Scientist: The target is the DUF4019 domain-containing protein from Vibrio jasicida: MFRKLLILMMLWPFSVLASSGSSTQSALDWLKLVDDSQYQQSWIESSSLFQEQVSEQTWLGAMNSIRAPLAKVNSRKKISEEEMQSPPNVPAGEYVVFQFKTSFANKDDAIETVTVVKQDMQWRVVGYFIK

The starting minibinder is: QKKIKKKYSAEELIEFLKENKDNEDKVNEILEAMKGIPKEEWFELAEELMKFVEENPDISPKIEFYITMFIWMLLYKYLQNQ

The predicted pose of the binder on its target:
Amino acid sequence: MFRKLLILMMLWPFSVLASSGSSTQSALDWLKLVDDSQYQQSWIESSSLFQEQVSEQTWLGAMNSIRAPLAKVNSRKKISEEEMQSPPNVPAGEYVVFQFKTSFANKDDAIETVTVVKQDMQWRVVGYFIK
Amino acid sequence: QKKIKKKYSAEELIEFLKENKDNEDKVNEILEAMKGIPKEEWFELAEELMKFVEENPDISPKIEFYITMFIWMLLYKYLQNQ
Repeated sequence: MFRKLLILMMLWPFSVLASSGSSTQSALDWLKLVDDSQYQQSWIESSSLFQEQVSEQTWLGAMNSIRAPLAKVNSRKKISEEEMQSPPNVPAGEYVVFQFKTSFANKDDAIETVTVVKQDMQWRVVGYFIK
Repeated sequence: QKKIKKKYSAEELIEFLKENKDNEDKVNEILEAMKGIPKEEWFELAEELMKFVEENPDISPKIEFYITMFIWMLLYKYLQNQ
């Protein structure tokens, strides 16, 4: 019984290293967590800047109220990508703002805005909005 | 960049935002002025800003990001005061 739990725990970590790449791929990898309702993990993997502005409990509440009712993603297409370095009211850094046109089971023609910041040579989410 | 000289209500600041939705510098000036709104009103202000973003799908992705980051800050600071 105890040995089976240890085997499962040892297999966990290898997926993370394979996912680092472009800012677009980092945004999509993070969105996969959200799509799979892994909201706690999506907060853990967000930028430190996001975590300082948004508590885990606030994030979970927002995702359960806004994202979860939209249900599964039927399609998602990147429609814009915009770089910036020193946005007002945020620390200086390398930022990319993406918009995706997304069809959810319960909402057609949504726009997802995902912003990532470069942190410790990785792209991490610092903003997410659905309209 | 000059700060707004007089104190404005949340309603007045939302109207300024509607009038300047395409001007990044003005949007950031207006958001800064919104920090002067009493903290007990910050939840309602966040709701009005969410409504503004939803009602104005043509604002640039950068301006949308500025507003939505500000919304998160309002919600976080409001909940800390409960």

All structures and binding changes here are computed, and none is confirmed by measurement.

What happens with Glu64→Val/Met73→Val in the binder's fourth helix?

Colleague: Glu64 hydrogen-bonds to target Gln99 and Thr113 and forms a salt bridge with target Lys131, while Met73 grazes target Gln53. The mutant comes out far behind in the prediction, with no reliable docking. Valine cannot make those polar bonds, a likely cost, though either replacement could contribute.

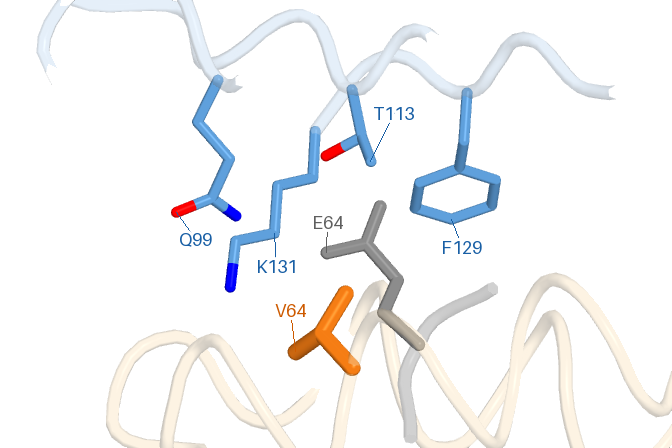
Binder Glu64→Val is shown with the old side chain gray, the new one orange, and target Gln99, Thr113 and Lys131 blue. Dashes in these pictures mark polar contacts in a single prediction; some don't hold up in repeat predictions, and the text doesn't count them.

Scientist: What about Pro61→Val/Glu64→Asn, which keeps position 64 polar?

Colleague: Pro61 rests against target Val97 and Gln99, beside Glu64's partners. The pair is expected to hurt badly, and the binder's placement becomes uncertain. Asparagine may be too short and lacks the charge, while losing proline may alter the start of the helix.

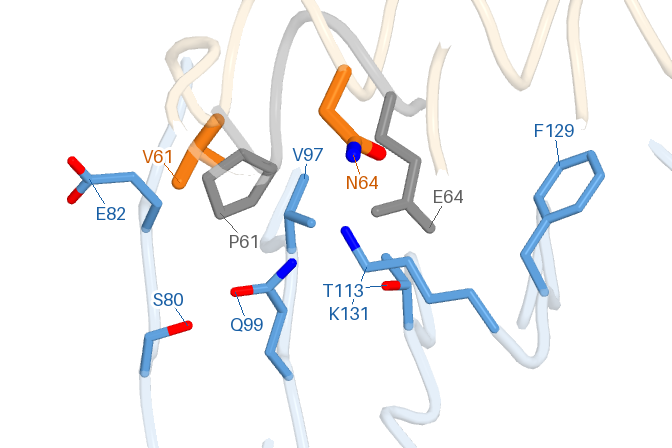
Pro61→Val/Glu64→Asn appears with target Val97, Gln99, Thr113 and Lys131.

Scientist: And Asn28→Phe/Phe65→Gln?

Colleague: Asn28, in the second helix, touches target Pro88. Phe65, in the fourth, nestles among target Met84, Val90, Thr115 and Val126. This mutant falls far behind, without a convincing predicted complex. Glutamine probably suits that largely nonpolar patch poorly, but its effect is not isolated.

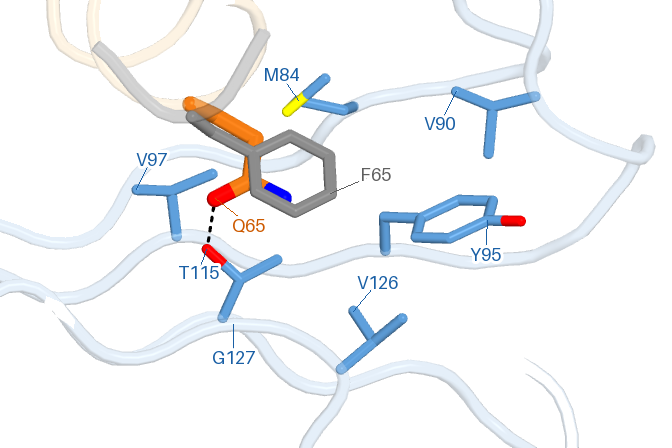
Phe65→Gln is shown among target Met84, Val90, Thr115 and Val126.

Scientist: How does Tyr66→Trp/Trp72→Leu fare?

Colleague: Both are in the fourth helix. Tyr66 lies against target Pro87 and Pro88, and Trp72 spans target Phe50, Val54, Thr58, Trp59 and Ala62. The prediction puts the mutant far behind and cannot place it reliably. Leucine may cover too little of that broad surface, and the larger ring at 66 may also interfere.

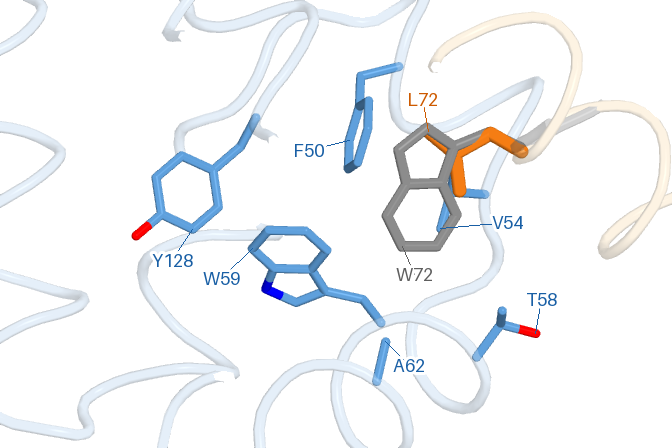
Trp72→Leu is laid onto the parent's pose near target Phe50, Val54 and Trp59.

Scientist: What does Lys62→Arg do?

Colleague: Lys62, early in the same helix, touches target Met84 and forms a salt bridge with target Glu82. Arginine comes out about level in the prediction. It keeps both contacts, so either long, positive side chain seems to serve. The parent is still the starting design.

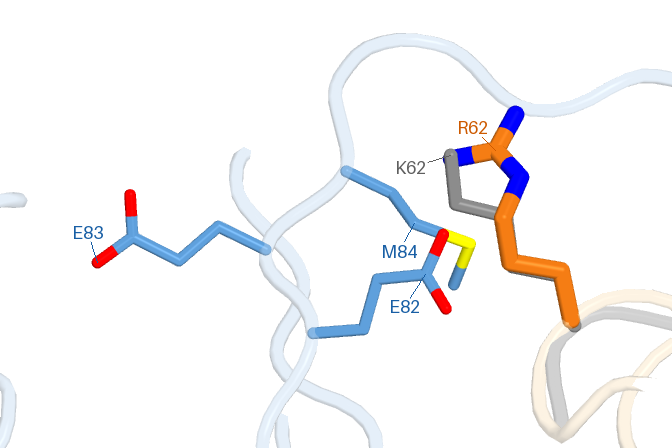
Lys62→Arg appears beside target Glu82, Glu83 and Met84.

Scientist: And Val53→Trp, in the third helix?

Colleague: Val53 sits against target Phe129. Tryptophan is expected to hurt greatly, and no trustworthy binding arrangement emerges. The bulky ring plausibly cannot fit where valine does.

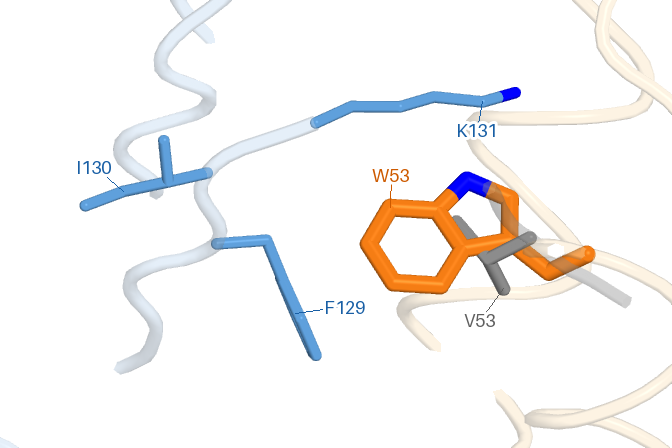
Val53→Trp is shown with target Phe129, Ile130 and Lys131.

Scientist: What about Met69→Pro?

Colleague: Met69 reaches from the middle of the fourth helix to target Val126. The mutant comes out behind in the prediction, with its docking unresolved. Proline lacks a backbone hydrogen-bond donor and probably distorts the helix.

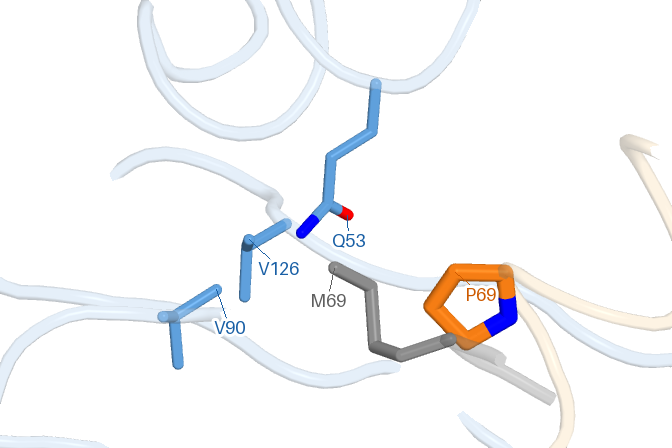
Met69→Pro appears with target Gln53, Val90 and Val126.

Scientist: And Gln1→Ser, at the binder's N terminus?

Colleague: Gln1 makes no lasting contact with the target. Serine comes out ahead in the prediction, so this mutant becomes the parent. Ser1 has no lasting contact either. Elsewhere, binder Lys35 gains a hydrogen bond to target Asn89, binder Pro61 and Met69 meet target Glu82 and Val90 respectively, and binder Trp72 leaves target Ala62. These distant shifts do not clearly explain serine's effect.

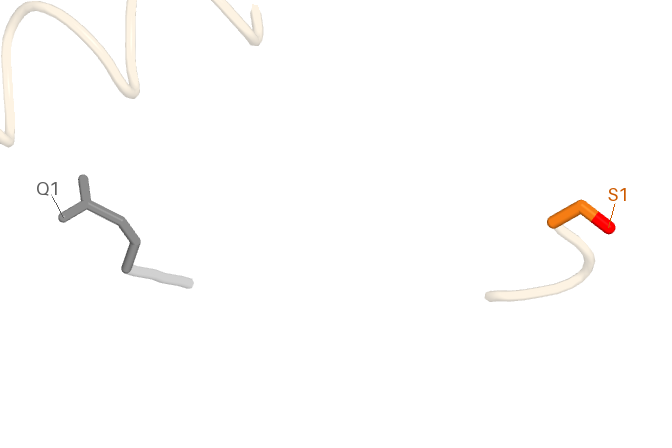
Gln1→Ser is shown with the old binder laid onto the new pose and no target residue nearby.

Scientist: How does Trp72→Val do on this parent?

Colleague: Here Trp72 contacts target Phe50, Val54 and Trp59. Valine alone is expected to hurt severely, leaving no dependable complex. Being hydrophobic is apparently not enough, and the site seems to need the large ring.

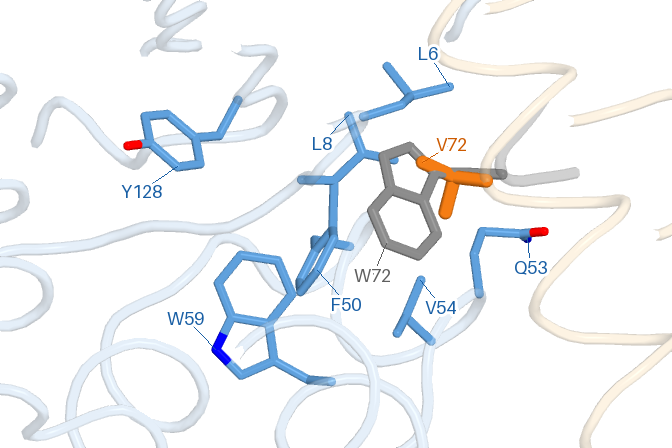
Trp72→Val appears near target Phe50, Val54 and Trp59.

Scientist: What about Met50→Ala/Tyr66→Trp?

Colleague: Met50, in the third helix, only brushes target Phe129, and Tyr66 adjoins target Pro87 and Pro88. The mutant lands far behind in the prediction. Ala50 still brushes Phe129, while Trp66 meets target Met84, Pro87 and Val90. Binder Glu24 comes close to the similarly charged target Glu82, and several contacts disappear, including the bond from binder Lys35 to target Asn89. Tryptophan may shift the binder, or alanine may loosen its core.

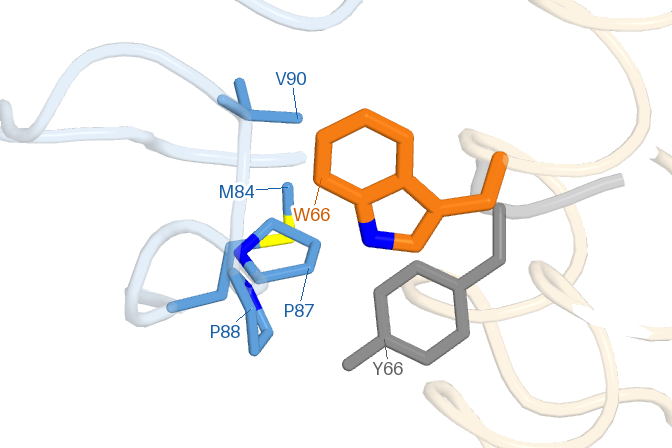
Tyr66→Trp is shown with target Met84, Pro87, Pro88 and Val90.

Scientist: And Ile59→Tyr/Tyr76→Trp?

Colleague: Ile59, in a loop, skims target Lys131, and Tyr76, late in the fourth helix, leans on target Gln53. Together the replacements are expected to hurt a great deal. With no credible docking to inspect, crowding by either larger side chain is only a guess.

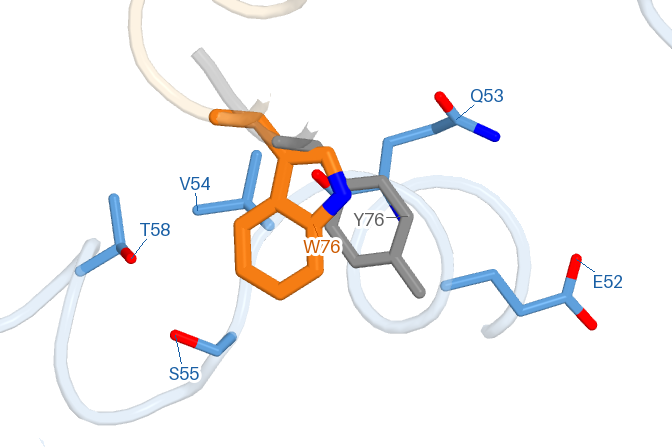
Tyr76→Trp appears beside target Gln53, Val54 and Ser55.

Scientist: What happens with Glu19→Gln/Met69→Tyr?

Colleague: Glu19, in the first helix, has no consistent target partner, while Met69 now touches target Val90 and Val126. This mutant comes out ahead in the prediction, and both replacements carry forward. Tyr69 keeps those contacts, adds target Pro91 and hydrogen-bonds to target Gln53. Nearby, binder Phe65 trades target Pro87 for Val90 and Tyr95, and binder Tyr66 gains target Met84, although binder Lys35 loses its hydrogen bond. The tyrosine probably fills the interface better, but Gln19 may share the credit.

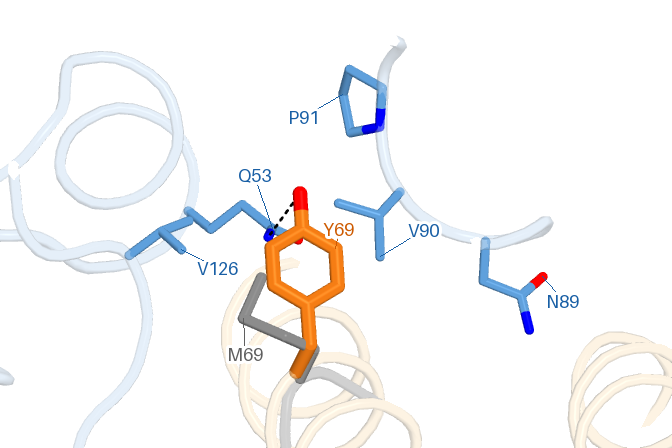
Met69→Tyr is shown among target Gln53, Val90, Pro91 and Val126.

Scientist: What about Glu64→Gly?

Colleague: Glu64 still bonds to target Gln99, Thr113 and Lys131. The prediction leaves glycine far behind, with no settled binding position. Like valine and asparagine, it removes the carboxylate, which suggests that this polar network matters. Glycine may also weaken the helix.

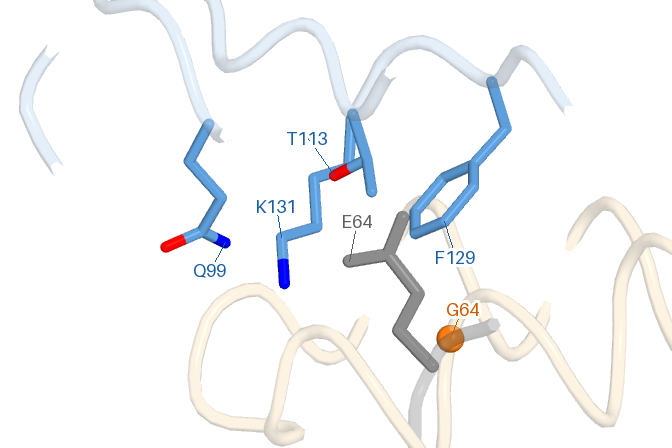
Glu64→Gly appears with target Gln99, Thr113 and Lys131.

Scientist: And Phe65→Asn?

Colleague: The parent's ring is surrounded by target Met84, Val90, Tyr95, Thr115 and Val126. Asparagine is expected to hurt sharply, and the docking becomes unreliable. A small polar amide likely leaves that hydrophobic site underfilled.

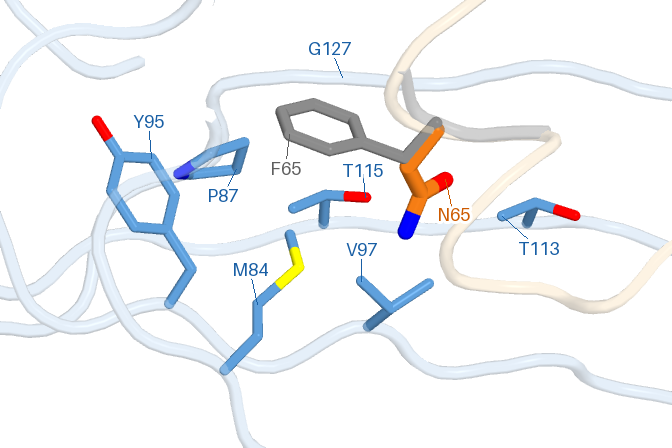
Phe65→Asn is laid onto the parent's pose near target Met84, Tyr95 and Thr115.

Scientist: How does Glu54→Gln fare?

Colleague: Glu54, in the third helix, lies against target Phe129. Glutamine is expected to help, and this mutant becomes the parent. Gln54 keeps that contact, adds target Lys131 and hydrogen-bonds to the backbone of target Ile130. An amide can donate a hydrogen bond where a carboxylate cannot, which may suit this exposed stretch of strand.

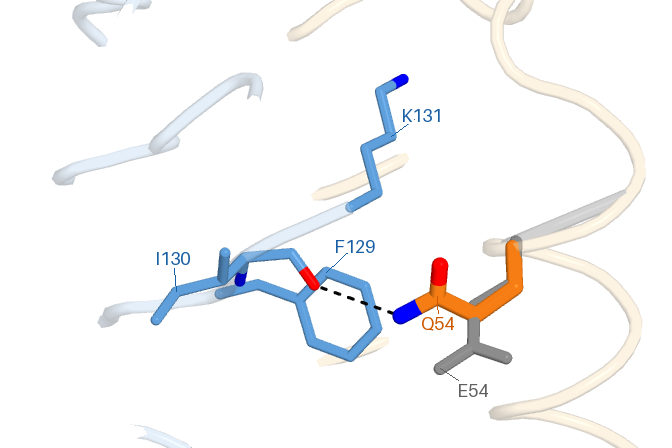
Glu54→Gln is shown beside target Phe129, Ile130 and Lys131.

Scientist: What does Ile4→Leu do?

Colleague: Ile4, in the N-terminal loop, has no persistent target contact. The prediction shows essentially no change, so the parent stays. Leu4 finds no partner either, and a new hydrogen bond between binder Asn28 and target Asn89 brings no evident advantage.

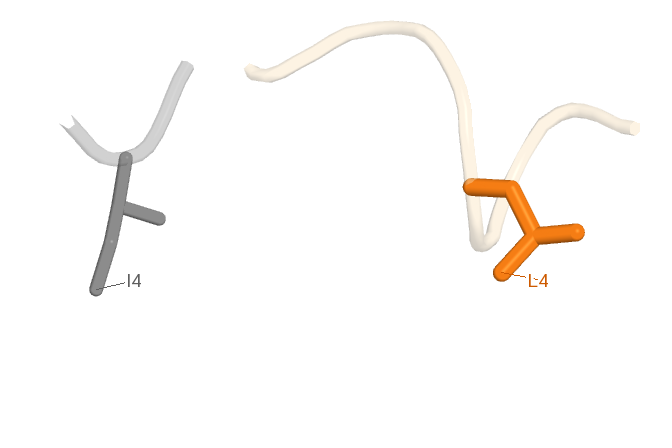
Ile4→Leu is shown with the old binder laid onto the new pose and no target residue in range.

Scientist: And Phe65→Ser?

Colleague: Phe65 still occupies the site formed by target Met84, Val90, Tyr95, Thr115 and Val126. Serine comes out far behind in the prediction. It touches Met84 and hydrogen-bonds to Thr115 but loses the others, and binder Pro57 loses its backbone hydrogen bond to target Lys131. As with glutamine and asparagine, a polar group apparently cannot replace the ring's nonpolar surface.

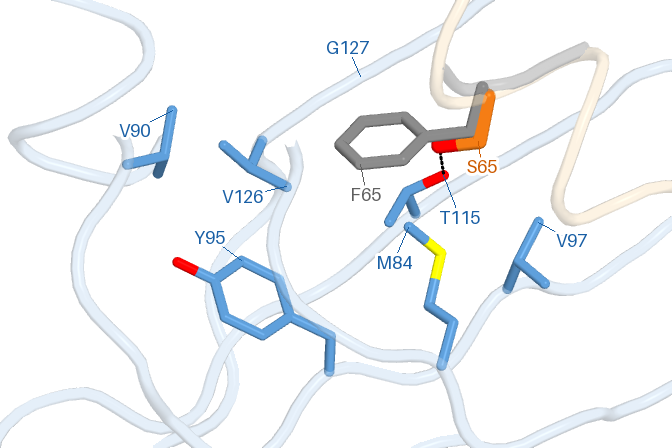
Phe65→Ser appears among target Met84, Val90, Tyr95, Thr115 and Val126.

Scientist: Which design is best overall?

Colleague: The one carrying Gln1→Ser/Glu19→Gln/Glu54→Gln/Met69→Tyr comes out far ahead of the start in the prediction, with a confidently modelled interface. Its sequence is: SKKIKKKYSAEELIEFLKQNKDNEDKVNEILEAMKGIPKEEWFELAEELMKFVQENPDISPKIEFYITYFIWMLLYKYLQNQ

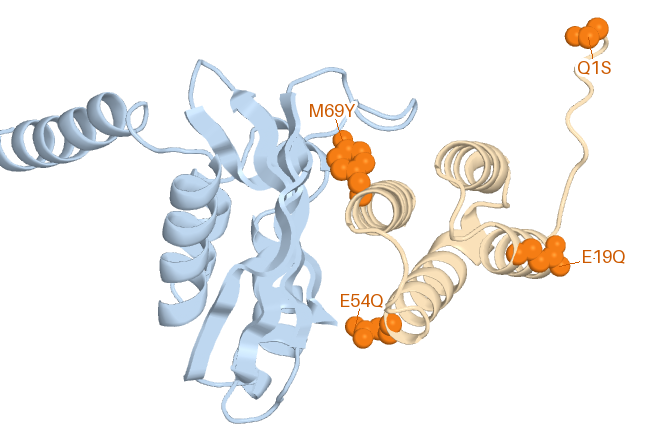
The whole final complex shows the target in pale blue, the binder in pale orange and the changed side chains as orange spheres.

Scientist: So what does this target want from a binder?

Colleague: The predictions favor an interface carried by the binder's fourth helix. They point to glutamate at 64 for target Gln99, Thr113 and Lys131, phenylalanine at 65 for the patch around target Met84 and Val126, and tryptophan at 72 for target Phe50, Val54 and Trp59. Tyrosine at 69, seen only alongside binder Gln19, appears to suit target Val90, Pro91 and Val126, though its hydrogen bond to target Gln53 is absent from the final model. Binder position 62 accepts lysine or arginine near target Glu82. In the third helix, the predictions favor compact valine at 53 against target Phe129 and glutamine at 54 for the backbone of target Ile130.

They argue against removing the carboxylate at binder position 64, putting polar side chains at 65, shrinking 72, or placing tryptophan at 53 or proline at 69. Tryptophan at 66 or 76 also looks unfavorable, although neither appears without a second replacement.